# A nanobody against a bacterial DNA polymerase beta domain protein

The nanobody covers a helix and the neighbouring strands of its target, a region of a bacterial DNA polymerase beta domain protein. This surface is largely hydrophobic, with acidic side chains at its margins.

Target sequence: MSVPTAPEAIPSLFAREVRKRLGAHLKELRLFGSRARGDARVNSDYDMLVIVDARSPEIRATILDIEVDLIARYGVLVTSLVRSEAEWEQRQGTPLALNIEREGRRL

Starting nanobody: QLQLVESGGGLVQAGGSLRLSCTASGSVLGAGWFRQGPGKEREFVAYIILSRGSTYYADSVKGRFTISRDNAKNTLYLQMNSLKSEDTAVYYCAAIYRGGERLSSVWGKGTRVTVSS

The predicted pose of the binder on its target:
């Protein structure tokens, strides 16, 4: 089936694959944006926050492969904001971080 | 906002070839092609990750279609060979690009391909 049936199907698949491939490097996953708020349209993007211990070219490439696979299989666009724990801590208090902390959904 | 413009669609006989183009208004990180046939849902055709050159194809087009790019012109190509009637569809370009702190996505308007027997 190439059509998503529910919002949780895509975020759950993303989370499972990211946990499997990143292992201990992964510190936190959240869905944010319209899909987390519940006001998404049928074709709305999925916005993901991925917090890792340290960014690397390999981690970035792995996440992009997962995003591409989900786009290819389901025909919806999945994009992610990738930050290390230190980077995310430095950005606390920004409007985006405040919105994610308030409205984001842990996966 | 990044924009994508597809071109190259048209009428072609079965067994023939056609090349689609997709020009982006700026740099992209990955881009590809999807299609929607009459009465069908949109389906994946091909994708390329530009930083690595990795390419991906749907099983139904492997060996017949080739995705490529010209980074200097921000243009993506889909070479379609050995066309079949089931390849008849509107072909959409889609891309992922960096929009500030995050990655963003965009779809083109589509270009129609009709394969006649």
């Amino acid at each position: 089936m190439s059509v998503p049936t529910a919002p949780e199907a895509i975020p759950s698949l993303f989370a499972r694959e990211v946990r499997k491939r990143l292992g201990a490097h992964l510190k936190e996953l959240r869905l944010f944006g319209s899909r987390a708020r519940g006001d998404a349209r049928v074709n709305s993007d999925y916005d993901m926050l991925v917090i890792v211990d340290a960014r690397s070219p390999e981690i970035r490439a792995t996440i992009l492969d997962i995003e591409v696979d989900l786009i290819a299989r389901y025909g919806v666009l999945v994009t992610s904001l990738v930050r290390s724990e230190a980077e995310w801590e430095q950005r606390q208090g920004t409007p985006l971080a405040l919105n994610i902390e308030r409205e984001g959904r842990r996966l | 906002q990044l924009q994508l413009v597809e071109s190259g669609g048209g009428l072609v006989q079965a067994g023939g070839s056609l090349r689609l183009s997709c020009t982006a208004s700026g740099s992209v990180l990955g881009a590809g092609w999807f299609r929607q046939g009459p009465g069908k849902e949109r389906e994946f055709v091909a994708y390329i990750i530009l930083s690595r050159g990795s390419t991906y194809y749907a099983d139904s087009v492997k060996g017949r279609f080739t995705i490529s790019r010209d980074n200097a012109k921000n243009t993506l190509y889909l070479q379609m060979n050995s066309l079949k009637s089931e390849d008849t569809a509107v072909y959409y370009c889609a891309a992922i690009y960096r929009g500030g702190e995050r990655l963003s996505s965009v779809w083109g308007k589509g270009t129609r391909v009709t394969v006649s027997s």

Numbering is sequential along each chain and follows no antibody scheme. At the start, binder Phe34, Phe44, Tyr47, Ile49, Arg52, Tyr56 and Ile96 meet the target helix between Leu64 and Ala72, while binder Arg102, Leu103, Ser105 and Trp107 reach the strands. All structures and binding outcomes here are computed predictions, and none comes from an assay. Each step makes one edit to the best design so far and is compared with it.

1. Tyr47→Val is expected to reduce affinity. The tyrosine rests against Val68 on the target helix, and the valine variant cannot be placed with confidence. A short, branched side chain may fail to reach the helix, and Tyr47 stays.

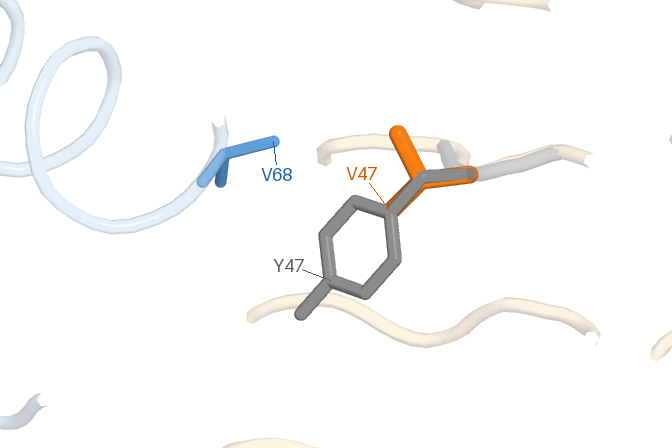
Tyr47→Val, laid onto the earlier design's pose beside target Val68, with the old side chain gray, the new one orange and target residues blue. The close-ups each come from a single predicted structure, whose polar contacts are dashed; only those that persist from model to model count as bonds in the text.

2. With Tyr56→Thr, the modelled interaction gets weaker. This tyrosine also covers target Val68, and no reliable binding mode emerges without it. Threonine probably offers too little surface to replace the ring, and the edit is dropped.

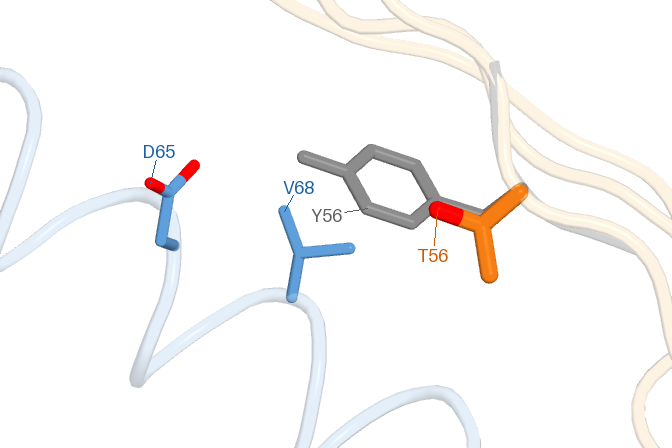
Tyr56→Thr, superposed on the earlier pose, with target Asp65 and Val68.

3. Arg102→His brings a predicted gain and is carried forward. Arginine's salt bridge to target Asp47 gives way to histidine packing against target Leu81 and Leu96. Binder Ile96 also picks up target Leu77, and the backbone of binder Glu101 hydrogen-bonds to target Arg83. A compact ring seems to suit these leucines well enough to outweigh the lost charge pair.

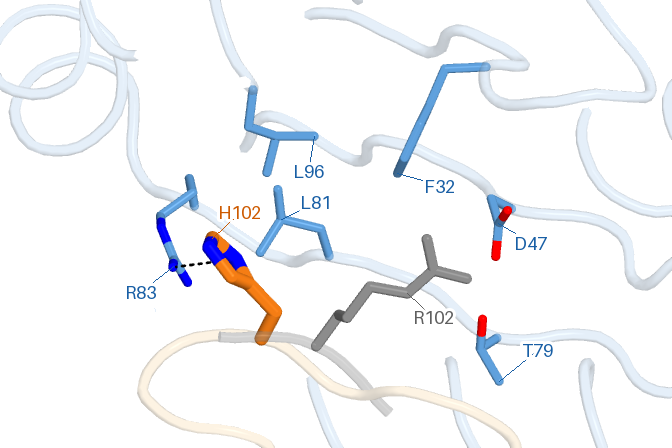
Arg102→His among target Phe32, Asp47, Leu81, Arg83 and Leu96.

4. Arg52→Ile gives a large predicted loss. The arginine pairs with Asp65 on the target helix, which isoleucine cannot do, and the variant's placement is uncertain. That salt bridge may help anchor the nanobody, and Arg52 remains.

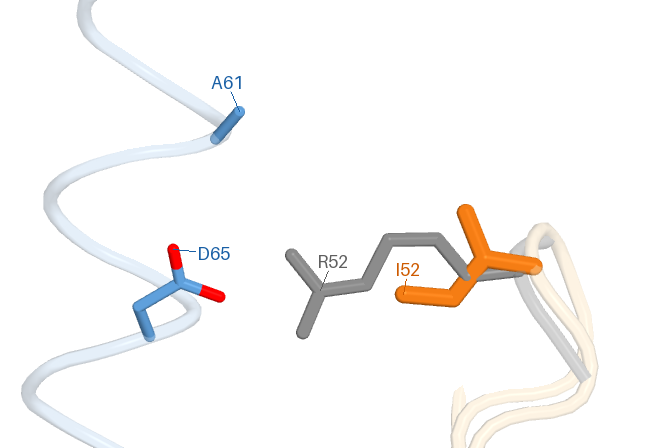
Arg52→Ile, overlaid on the earlier pose, near target Ala61 and Asp65.

5. Ala95→Ile is expected to reduce affinity sharply and is discarded. The alanine only grazes target Leu77, so its contacts do not explain why the variant lacks a convincing pose. The added bulk might disturb the nanobody's own packing at the base of its third binding loop.

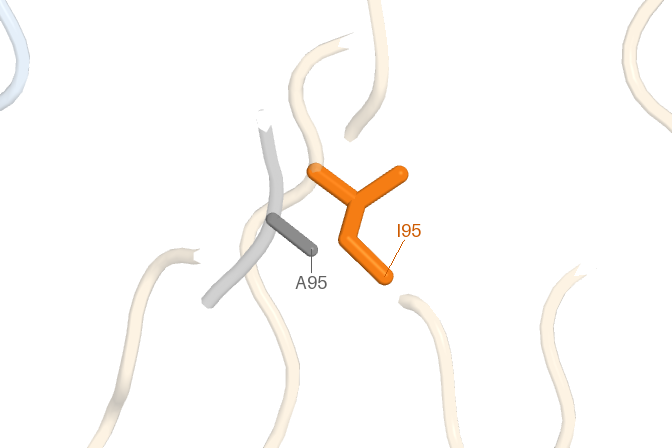
Ala95→Ile, with no target residue close enough to draw.

6. Ile96→Leu makes the modelled interaction much weaker, so isoleucine stays. It lies against Leu77 and Thr79 on a target strand, whereas the leucine variant has no dependable placement. The two residues match in size and are similarly hydrophobic, which points to side-chain shape as the cause.

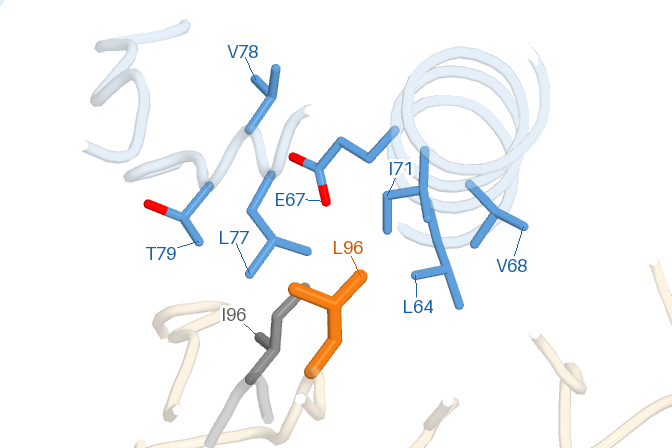
Ile96→Leu with target Val68, Ile71, Leu77, Thr79 and their neighbours.

7. Tyr47→Leu leaves predicted affinity about the same and is not adopted. The tyrosine, by now against target Ile71, is replaced by a leucine on target Val68, and binder Ile96 loses target Leu77. Leucine reaches further than the valine of step 1, so sufficient hydrophobic reach may matter more here than a ring.

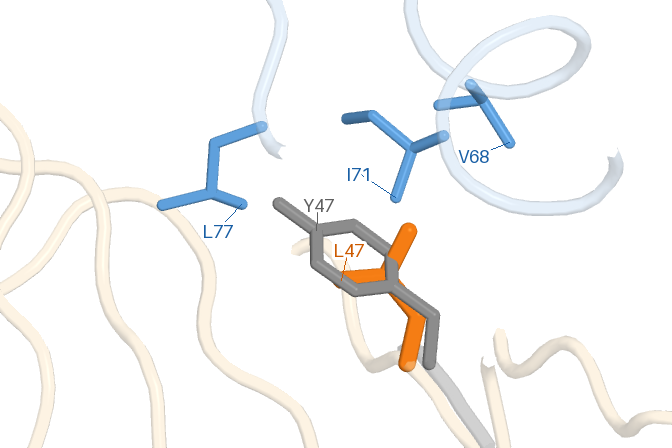
Tyr47→Leu beside target Val68, Ile71 and Leu77.

8. Tyr56→Ile produces a large predicted loss and is set aside. The ring over target Val68 is removed, and again the complex cannot be modelled confidently. Taken with threonine, this suggests that a beta-branched side chain fits poorly here, whether polar or hydrophobic.

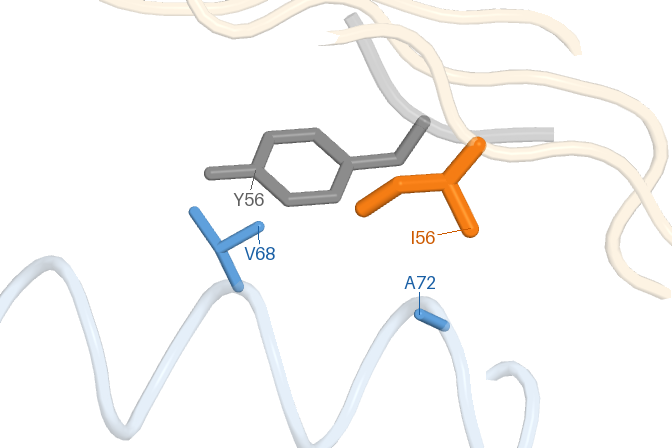
Tyr56→Ile near target Val68 and Ala72.

9. Ser105→Gly is expected to enhance affinity and joins the best design so far. Serine hydrogen-bonds to target Asp45 and touches target Leu77, while glycine holds Asp45 through its backbone. Binder Ala94 now meets Leu77, and binder Trp107 settles against target Asn43 and hydrogen-bonds to its backbone, though binder Arg42 and Ile96 lose their packing on Asn43 and Leu77, respectively. Removing the side chain plausibly lets this stretch sit more snugly.

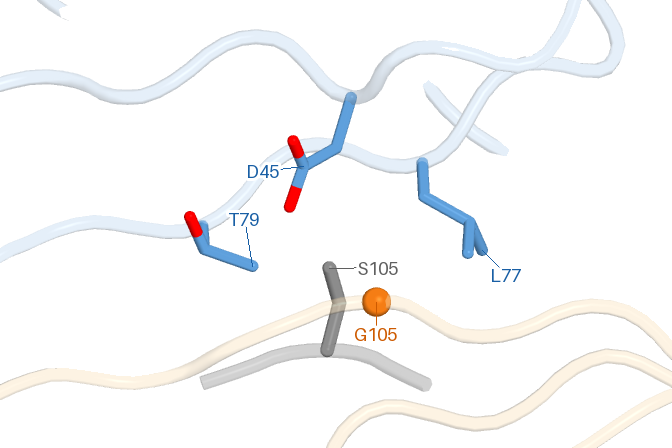
Ser105→Gly with target Asp45, Leu77 and Thr79.

10. After Glu101→Val, the modelled interaction gets far weaker. The glutamate at this stage forms a salt bridge with target Arg91 and leans on target Leu96. Valine cannot pair with the arginine, a likely reason why no clear pose is found, and Glu101 is retained.

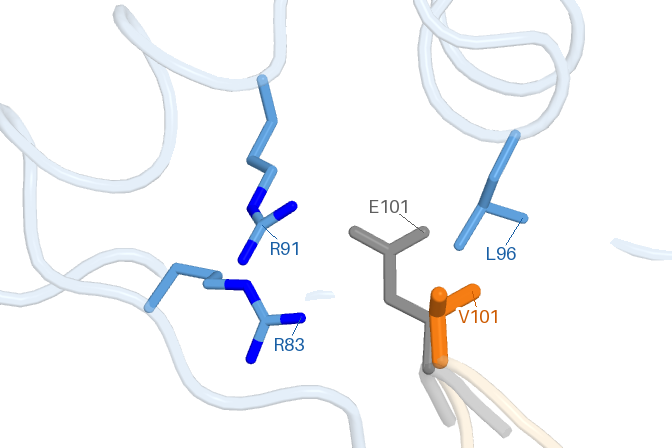
Glu101→Val, laid onto the earlier pose, with target Arg83, Arg91 and Leu96.

11. Gly30→Gln gives a large predicted gain and is kept. Glycine has no consistent contact with the target, and glutamine only brushes target Leu64, Glu67 and Ile71. Such light contacts do not account for the size of the gain, although an effect on the binder loop's conformation is possible.

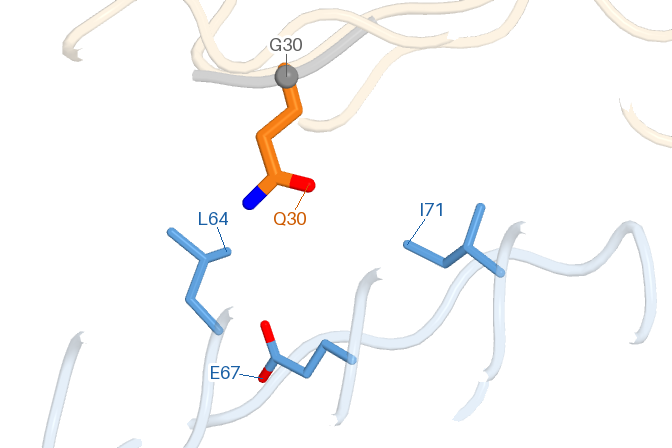
Gly30→Gln beside target Leu64, Glu67 and Ile71.

12. Tyr56→Phe makes no appreciable difference to the modelled interaction, and tyrosine stays. Both rings cover target Val68. Given the predicted losses with threonine and isoleucine, the aromatic ring appears to be the useful part and the hydroxyl dispensable.

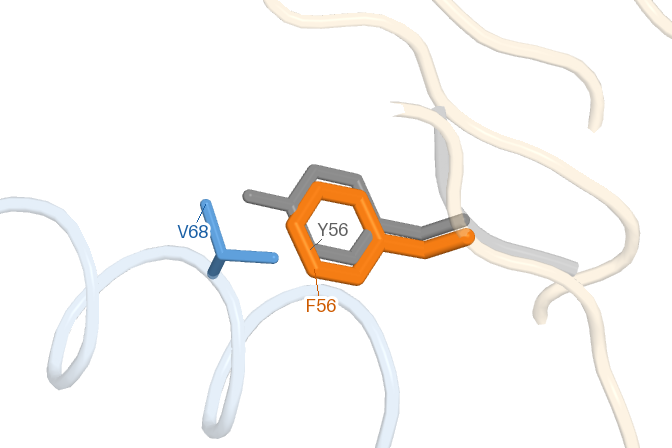
Tyr56→Phe with target Val68.

13. Leu103→Ile is expected to reduce affinity and is not kept. Either side chain contacts target Thr79, but with isoleucine, binder His102 loses its contact with target Phe32 while binder Phe34 gains target Leu77. Branching nearer the backbone may shift the adjacent histidine out of its preferred position.

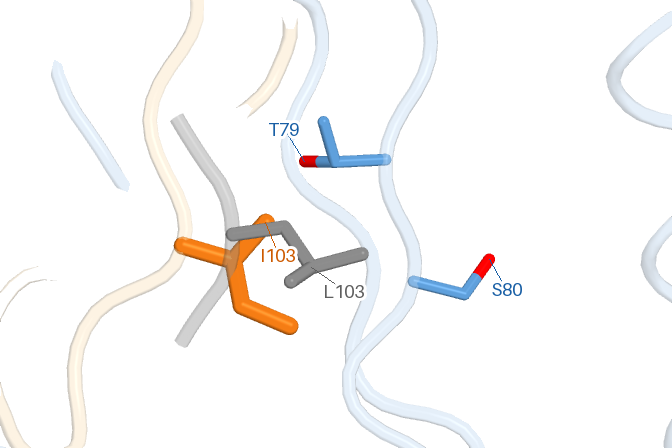
Leu103→Ile next to target Thr79 and Ser80.

14. Gly105→His results in a predicted loss, so glycine remains. In place of the backbone hydrogen bond to target Asp45, histidine contacts target Asp45, Leu77 and Thr79 and hydrogen-bonds to Thr79. Binder Phe34 and Tyr47 also reach Leu77. However, binder Trp107 lets go of target Asn43, and binder Arg42 trades its hydrogen bond to that residue for simple packing. The new contacts apparently do not repay the hydrogen bonds lost along this target loop.

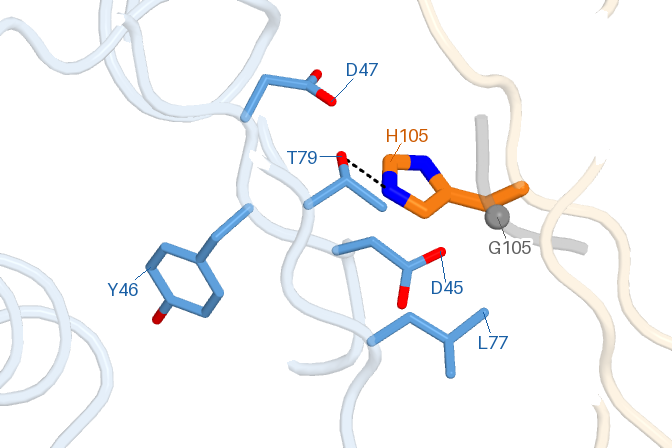
Gly105→His among target Asp45, Tyr46, Asp47, Leu77 and Thr79.

15. With Ile96→Phe, expected affinity is essentially unchanged, and the edit is not taken up. Isoleucine touches target Thr79, while the ring spreads over target Asp45, Leu77 and Val78 as well. Binder His102 gains target Leu81, but binder Arg52 loses its salt bridge to target Asp65, and these changes may cancel. Since the larger ring is tolerated, bulk alone is unlikely to explain leucine's result in step 6.

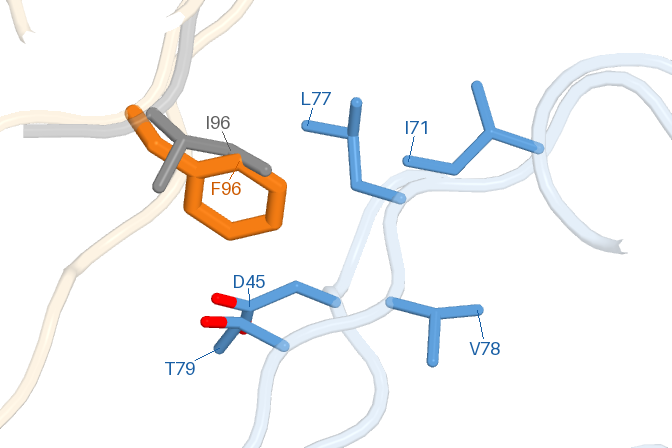
Ile96→Phe with target Asp45, Ile71, Leu77, Val78 and Thr79.

16. Ile49→Val leaves the modelled interaction about level, and isoleucine stays. It sits against target Leu64 and Val68, which the shorter valine only skims. Close packing at this position therefore seems to contribute little.

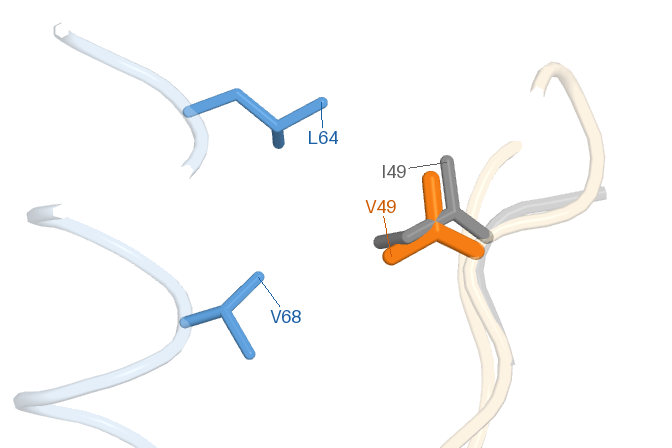
Ile49→Val near target Leu64 and Val68.

17. Gln30→Val is expected to reduce affinity greatly, so glutamine is retained. Its glancing contacts with target Leu64, Glu67 and Ile71 give way to a complex with no well-defined arrangement. The contacts again explain little, but a long, flexible, polar side chain may suit this loop better than a short, branched one.

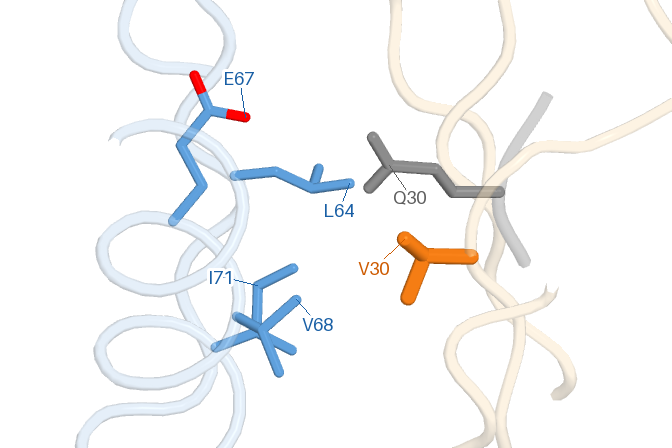
Gln30→Val beside target Leu64, Glu67, Val68 and Ile71.

The best design overall is the one from step 11, carrying Arg102→His, Ser105→Gly and Gly30→Gln. Its interface is modelled with confidence, and its predicted interaction is far stronger than that of the starting nanobody.

Final nanobody: QLQLVESGGGLVQAGGSLRLSCTASGSVLQAGWFRQGPGKEREFVAYIILSRGSTYYADSVKGRFTISRDNAKNTLYLQMNSLKSEDTAVYYCAAIYRGGEHLSGVWGKGTRVTVSS

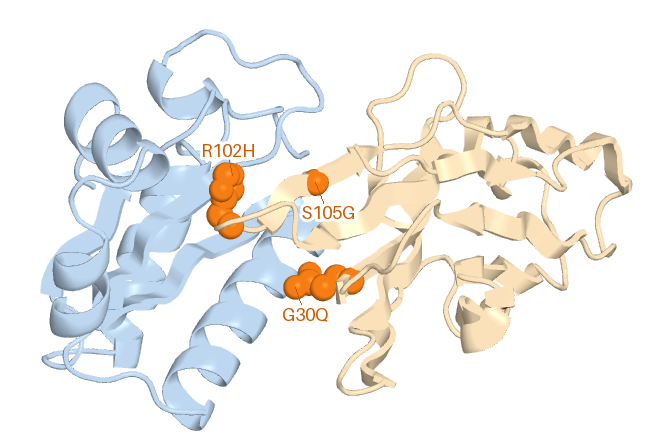
The whole final complex, with the target pale blue, the binder pale orange and the side chains that differ from the start as orange spheres.

Along the target helix, the predictions favor hydrophobic cover for Val68 and Ile71, with an aromatic ring at binder position 56 and tyrosine or leucine at 47, while 49 accepts isoleucine or valine. They also favor binder Arg52 opposite target Asp65, and glutamine at binder position 30, for reasons the contacts leave open.

Across the strands and their surroundings, they favor binder Glu101 opposite target Arg91, binder His102 against target Phe32 and Leu96, and binder Leu103 with isoleucine or phenylalanine at 96 over target Thr79. Glycine is preferred at binder position 105, where its backbone bonds to target Asp45 and nearby binder Trp107 engages target Asn43. The models argue against stripping the charge from binder positions 52 or 101, adding bulk at 95 or 105, placing leucine at 96, or using the beta-branched replacements tried at 30, 47, 56 and 103.